Side-chain replacements in an antibody Fv against Mycoplasma genitalium Prp

The site on the ribosomal processing cysteine protease Prp of Mycoplasma genitalium poses a mixed chemical problem. Its strands place lysines and asparagines among nonpolar side chains, with a histidine and a hydrophobic loop nearby, so a binder must cover greasy surface without leaving buried polar groups unpaired. All structures and binding effects described here are computed, not measured, and may be mistaken.

Target sequence: MIKINISQNFLVAKGHALFAEKGKDIVCAAISGIIFGGVAWFEPDKIEFTENKLVPSIALKLIDPTPNVAVAFSVITVQLKAIANSYPNHIVINEESYE

Starting Fv: VH: EVQLVESGGGLVQPGGSLRLSCAASGFTISDYEMNWVRQAPGKGLEWVGEILSKAFIRTTHYAESVKGRFTISRDDSKNSLYLQMNSLKTEDTAVYYCAREPDDEGKDEDEKIEGAPWGQGTTVTVSS VL: DIVMTQTPLSLSVTPGQPASISCKSSQSLVYSDGKSSLNWVLQKPGQSPQRLIYEASKRFSGVPDRFSGSGSGTDFTLKISRVEAEDVGVYYCMQSYGDPTFGQGTKLEIK

Backbone model:
């Protein structure tokens, strides 16, 4: 089970499938590909990206997002939601509002 | 020396509320994932919930048995973790431990990691 | 939830003899790299829990090498090669693949 928390400017994901390097679990591969592939698009000064492989977890936070950065982030989150809708026993997504 | 000290336990009636504290010393609590684990009298251990580090936006998760009733938070200025317990039930009677999650940051794959501490526990009794 | 089942629930051992505790999970705990998200925890009498083993077989720093973990997938074992008086307590296996769940515990006593 992967737990994902999403807002307009951050994504936190926790679960062992985040670091799947084999191709054996197609859901895990899809989630990892969306997140790590998506992160590679951003310039380093536009995001904070943190990993912990032991827990395991990742955090992606946007820094003063421009419209282009916000759109790219939304493509990542839309894809994650699509996978979660198809595989509710593998992924749970919580959308958070910040004050 | 790395330590965790729980406090705030006591006797409370069903439906009541109680706030537990966990004071950390020897490390910065916001840098780590923290957990609450409980142990009913004469029973085994049960995970209650977690709060991720500041780097992971302090995301929280809860066991189904406490979801909606319990809230985990922390105060970085006091280096402390809290468990707010509302709508308490008799089955919530337990010793409550806070525990730091182990971290392998800065360790090579063949290096042993430190066993992260648990506190001494604080007792909550929910009884009429 | 992932159910963790320990056997035996109680174990009485002569000092210096080996001990073995079994832990079974209701589903595979294997993730990437073939590692298993299985941990062992000891609670000595009157004390809070302390961590022994992570990833099924890796000892935390400061844990004596007479403790060894083995197994993968759904079947795991904790072995103590030579039990000492200080090893008395309740041993729990715990999975961290999902929301953590613990076995029932195995109480180790000295004969």

Numbering is sequential along each chain. In the starting model, heavy-chain Glu33 and Glu50 form salt bridges with target Lys14, and light-chain Asp99 pairs with target Lys3. Heavy-chain Phe56 and Ile57 lie against the strands, while light-chain Tyr31 and Tyr97 meet target His16.

The first mutant combines heavy-chain Ile57→Phe, Asp104→Asn and Ala116→Gly. Ile57, in CDR-H2, touches target Phe10, Val12 and Tyr98; in CDR-H3, Asp104 touches target Leu54 and Ala116 has no stable partner. The model says these replacements leave the interface about as strong, and the start remains the running best. Phe57 trades target Tyr98 for Ala59 and Lys61, while two light-chain hydrogen bonds to target His16 disappear, so gains and losses may cancel.

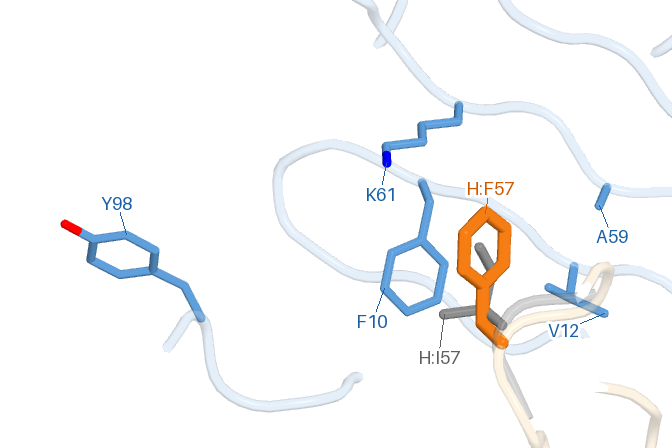
Heavy-chain Ile57→Phe, with the old side chain gray, the new one orange, and target Phe10, Val12, Ala59, Lys61 and Tyr98 blue. Here and below, any dashes link polar atoms that lie close in one sampled model; only those that persist from model to model count as bonds in the text.

Heavy-chain Glu33→Ile, Ala55→Leu and Asp103→Tyr replace a salt-bridge partner of target Lys14 and two residues at the margin of the interface. With these replacements, the binder is predicted to grip the target worse. It cannot be placed reliably, so no new contacts explain the decline, although removing an acid beside the lysine is a plausible cost.

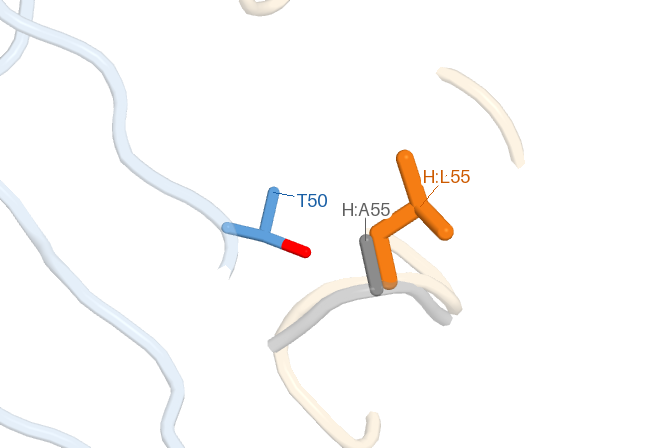
Heavy-chain Ala55→Leu beside target Thr50.

The next mutant pairs heavy-chain Ile57→Val, over target Phe10, Val12 and Tyr98, with light-chain Glu55→Met, at a CDR-L2 position that grazes target Leu54. In the prediction it performs better than the running best, and both replacements are carried forward. Val57 keeps target Phe10 and Val12 and exchanges Tyr98 for Lys61, while Met55 stays peripheral. A smaller branched side chain may fit the strands better, or losing a charge near the leucine may help; the two effects are not separated.

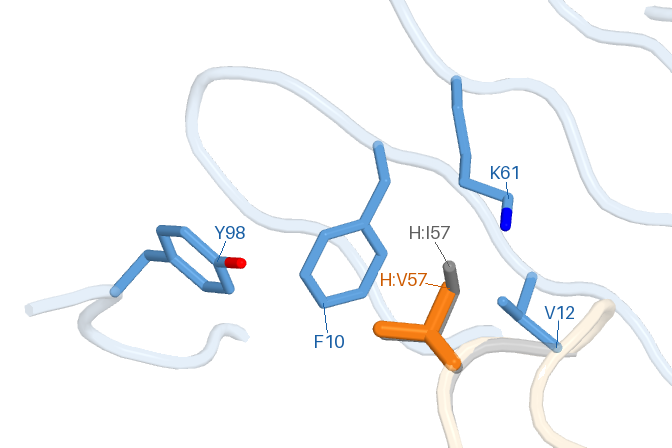
Heavy-chain Ile57→Val with target Phe10, Val12, Lys61 and Tyr98.

Heavy-chain Glu101→Ile alone changes a CDR-H3 acid that rests against target Val55. Predicted binding rises, and this mutant becomes the running best. Ile101 has no lasting target contact, but light-chain Tyr31 now touches target Leu54 and hydrogen-bonds to its backbone, and heavy-chain Glu50 settles against target Lys14. The benefit seems indirect, perhaps because a carboxylate no longer has to shed water beside a nonpolar loop.

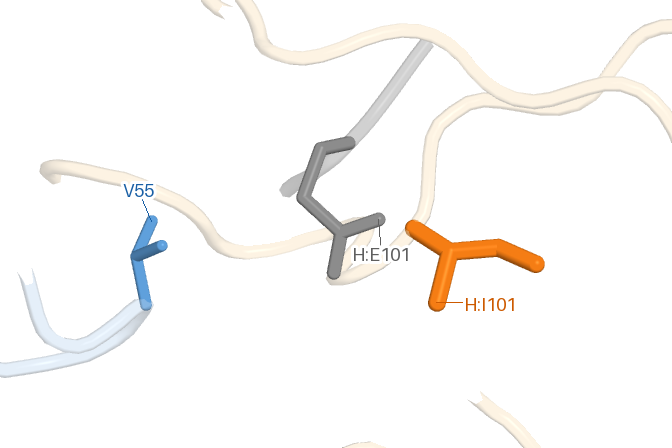
Heavy-chain Glu101→Ile near target Val55.

Heavy-chain Glu105→Gln comes together with light-chain Tyr31→Ala and Ser96→Thr. Glu105 hydrogen-bonds to target Asn52 and touches Val55, Tyr31 holds target Leu54, and Ser96 only brushes target Val55. The model says the combination greatly strengthens the interface, and all three are kept. Gln105 retains the valine contact and makes a backbone hydrogen bond with target Asn52. Ala31 sits against target His16, which Thr96 skims, and heavy-chain Glu50 gains a second salt bridge, to target Lys3. A neutral amide and less bulk in CDR-L1 may let the Fv seat more closely, though no single replacement can take the credit.

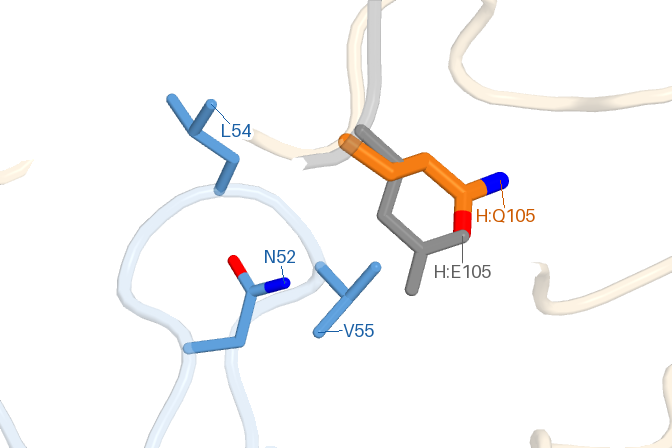
Heavy-chain Glu105→Gln with target Asn52, Leu54 and Val55.

Heavy-chain Pro102→Arg alters a CDR-H3 residue in faint contact with target Leu54 and Val55. With this replacement, the binder is expected to grip far worse. The arginine brings its positive charge close to target Lys14, and heavy-chain Glu50 loses its bridge to target Lys3. Repulsion is the likely cause, possibly compounded by losing the proline's hold on loop shape.

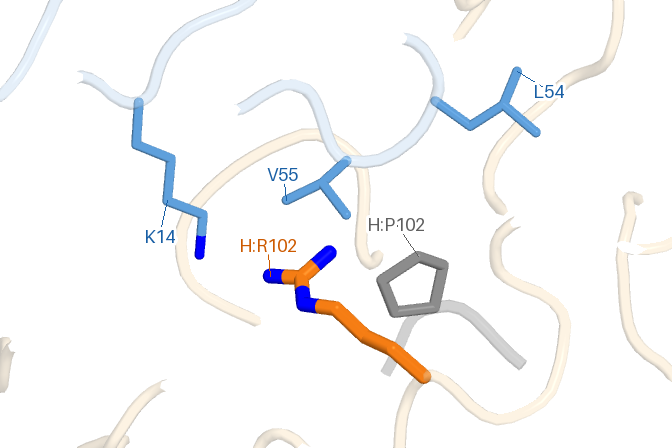
Heavy-chain Pro102→Arg with target Lys14, Leu54 and Val55.

Heavy-chain Gln105→Tyr puts an aromatic ring at the position that engages target Asn52 and Val55. This mutant is computed to perform far worse than the running best. The tyrosine loses the hydrogen bond and scarcely reaches the valine, and the bridge from heavy-chain Glu50 to target Lys3 again disappears. The rigid ring probably cannot fit where the slimmer glutamine does.

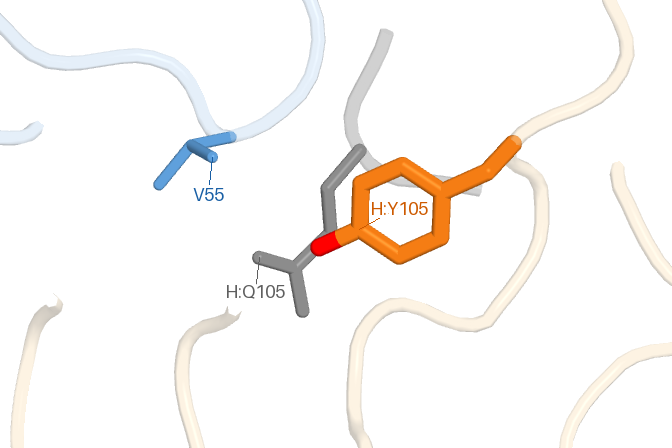
Heavy-chain Gln105→Tyr near target Val55, with the old binder laid onto the new pose.

Heavy-chain Ala55→Lys and Gln105→Glu change two residues that make backbone hydrogen bonds, with target Lys61 and Asn52 respectively. Modelled binding drops sharply. Lys55 touches target Thr50 but loses the bond to Lys61, while Glu105 still hydrogen-bonds to target Asn52 and touches Val55. Heavy-chain Glu50 releases target Lys3, and light-chain Ala31 leaves target His16. Either new charge could be unsettling the fit.

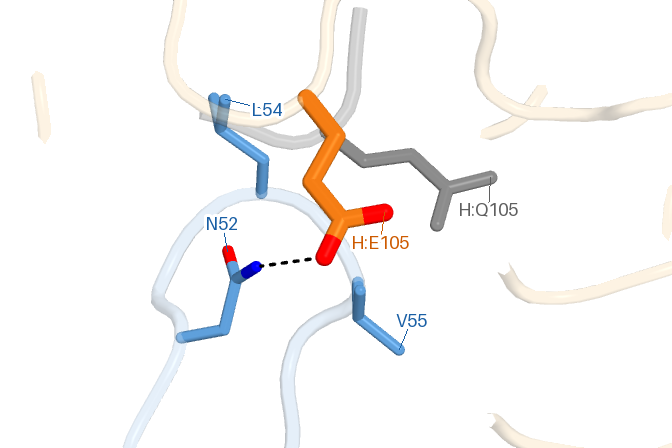
Heavy-chain Gln105→Glu with target Asn52, Leu54 and Val55.

Heavy-chain Asp104→Leu is paired with light-chain Tyr97→Ser. The aspartate lies at the edge of target Leu54, and the CDR-L3 tyrosine rests on target His16. The model says the pair greatly weakens the interface. Leu104 does contact the leucine, and Ser97 hydrogen-bonds to the histidine, but the Fv shifts. Heavy-chain Glu50, Phe56 and Val57 lose target Lys3, Asn52 and Val12 respectively, which suggests that the local gains come at the expense of the wider fit.

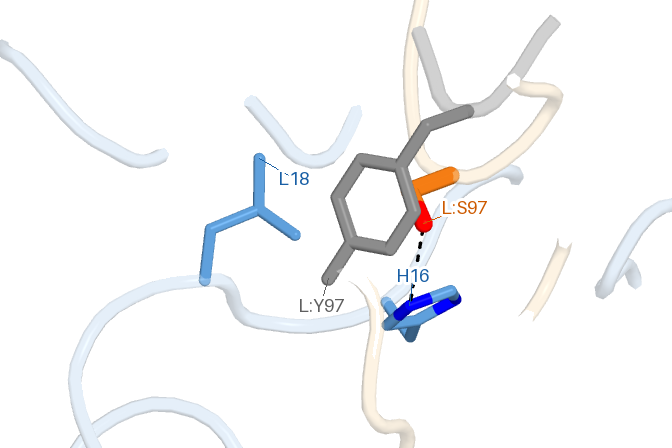
Light-chain Tyr97→Ser with target His16 and Leu18.

Another mutant carries heavy-chain Phe56→Val and Asp104→Val with light-chain Tyr97→Gln. Phe56 spans target Thr50 to Asn52 and Ser57 to Ala59, while the other two lie by target Leu54 and His16. With these replacements, the predicted grip is far worse. No dependable arrangement of the complex emerges, so the cause is uncertain, but removing two aromatic rings probably sacrifices much of the packing.

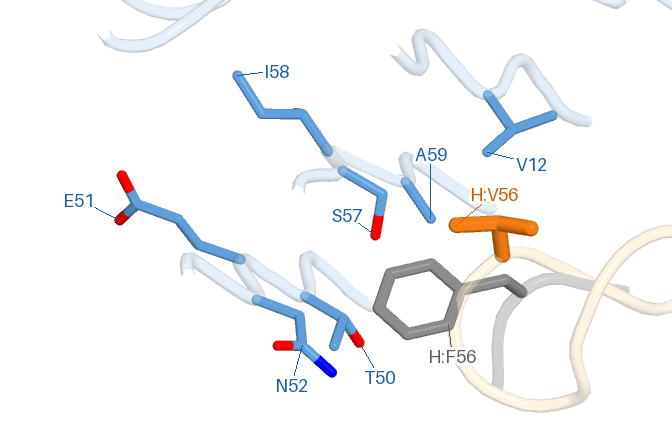
Heavy-chain Phe56→Val with target Val12, Thr50 to Asn52, and Ser57 to Ala59.

Heavy-chain Ala55→Lys returns alongside heavy-chain Val57→Arg and Ile113→Leu. Ala55 bonds to target Lys61, Val57 touches target Phe10, Val12 and Lys61, and Ile113 has no persistent contact. The mutant is predicted to perform on par with the running best and is not adopted. Lys55 again meets target Thr50. Arg57 keeps target Phe10 and Val12, presumably through its aliphatic stem, although its charge approaches Lys61. Since Lys55 is tolerated here, Glu105 becomes the likelier cause of the decline when those two are paired.

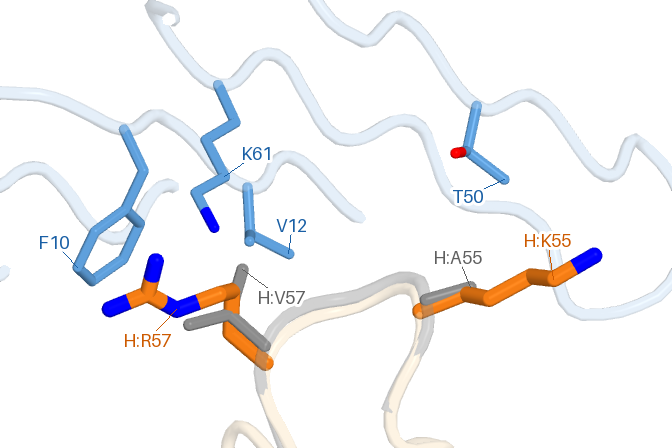
Heavy-chain Val57→Arg and Ala55→Lys with target Phe10, Val12, Thr50 and Lys61.

Heavy-chain Glu33→Ile, Pro102→Leu and Gln105→Glu replace a partner of target Lys14, the proline beside the hydrophobic loop, and the partner of target Asn52. Computed binding drops. Ile33 and Leu102 both reach target Val55, whereas Glu105 leaves it and keeps only a hydrogen bond to target Asn52. The salt bridges from heavy-chain position 33 to target Lys14 and from heavy-chain Glu50 to target Lys3 are gone, and the added nonpolar contact apparently does not repay them.

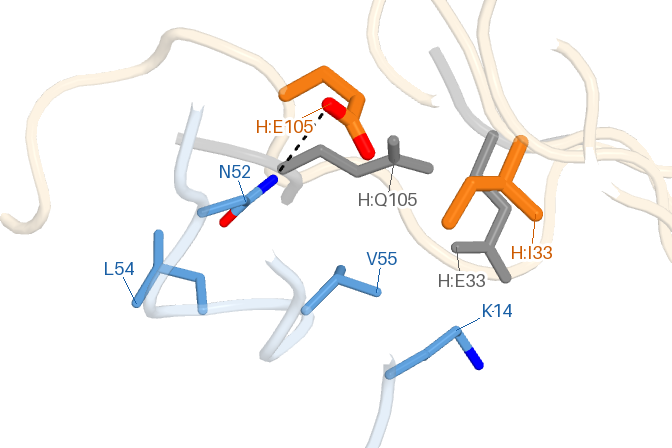
Heavy-chain Gln105→Glu and Glu33→Ile with target Lys14, Asn52, Leu54 and Val55.

Heavy-chain Thr59→Ser and light-chain Ser32→Leu alter small residues lying against target Asn5 and Phe19 respectively. The model says they weaken the interface severely, and it offers no trustworthy structure to show why. The threonine's methyl group may be missed, or the leucine may crowd a space suited to serine.

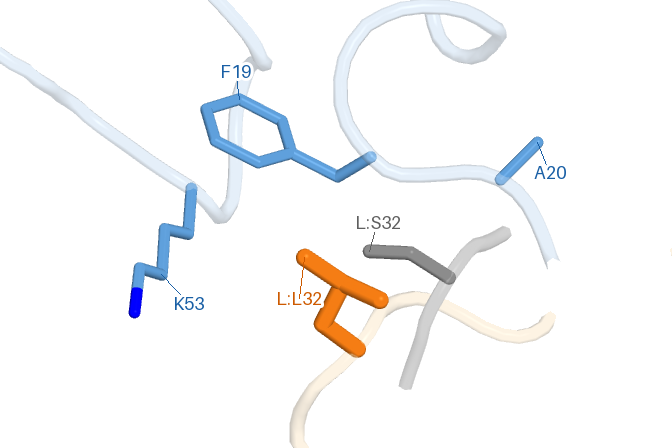
Light-chain Ser32→Leu with target Phe19, Ala20 and Lys53.

Light-chain Ser37→Ala removes a CDR-L1 hydroxyl from a residue that only skims target His16 in the running best. With this replacement, the binder is predicted to grip about the same, and the running best is unchanged. Ala37 has no stable contact, and although a few heavy-chain contacts appear elsewhere, the simplest reading is that the hydroxyl contributes little.

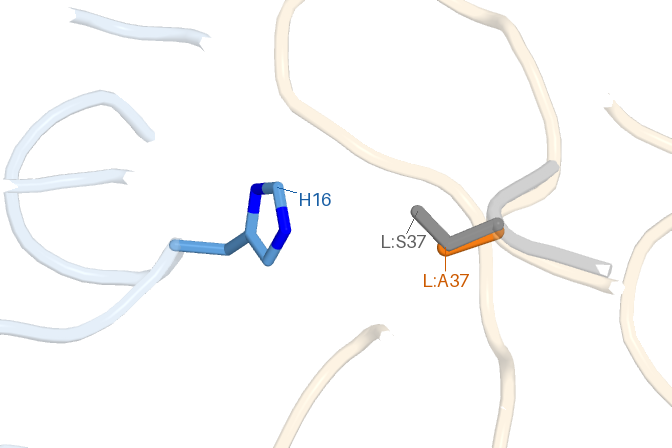
Light-chain Ser37→Ala near target His16.

The best design overall carries heavy-chain Ile57→Val, Glu101→Ile and Glu105→Gln with light-chain Tyr31→Ala, Glu55→Met and Ser96→Thr. Its interface is modelled with confidence, and its predicted binding is far better than that of the start.

Final Fv: VH: EVQLVESGGGLVQPGGSLRLSCAASGFTISDYEMNWVRQAPGKGLEWVGEILSKAFVRTTHYAESVKGRFTISRDDSKNSLYLQMNSLKTEDTAVYYCARIPDDQGKDEDEKIEGAPWGQGTTVTVSS VL: DIVMTQTPLSLSVTPGQPASISCKSSQSLVASDGKSSLNWVLQKPGQSPQRLIYMASKRFSGVPDRFSGSGSGTDFTLKISRVEAEDVGVYYCMQTYGDPTFGQGTKLEIK

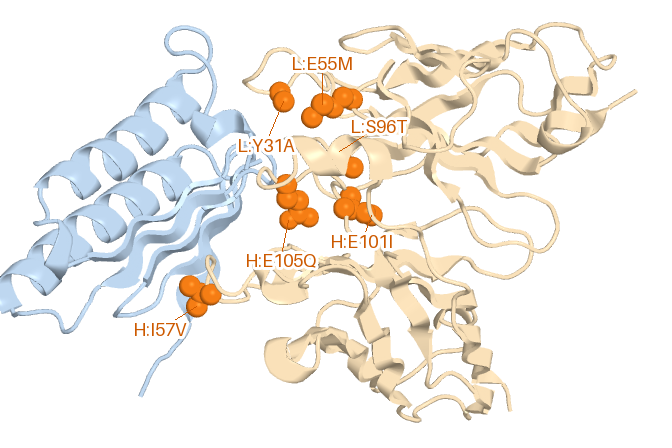
The whole final complex, with the target pale blue, the binder pale orange, and side chains that differ from the start as orange spheres.

The predictions favor acids facing the target's lysines: heavy-chain Glu33 and Glu50 at Lys14, and heavy-chain Glu50 and light-chain Asp99 at Lys3. Beside target Leu54 and Val55 they favor neutral residues, namely isoleucine at heavy-chain 101 and glutamine at heavy-chain 105, which also bonds to target Asn52. Aromatic packing comes from heavy-chain Phe56 on the strands and light-chain Tyr97 on target His16, although neither is tested alone. Heavy-chain 57 accepts varied side chains that can cover target Phe10 and Val12, with valine in the best design. Small residues at light-chain 31 and 32 meet target His16 and Phe19, and heavy-chain Thr59 and His61 hold target Asn5.

The predictions disfavor a positive charge near target Lys14, a bulky ring at heavy-chain 105 and, less certainly, an acid there or the loss of heavy-chain Glu33. They also weigh against gaining local contacts at the cost of the bridge between heavy-chain Glu50 and target Lys3, whose loss repeatedly accompanies weaker computed binding.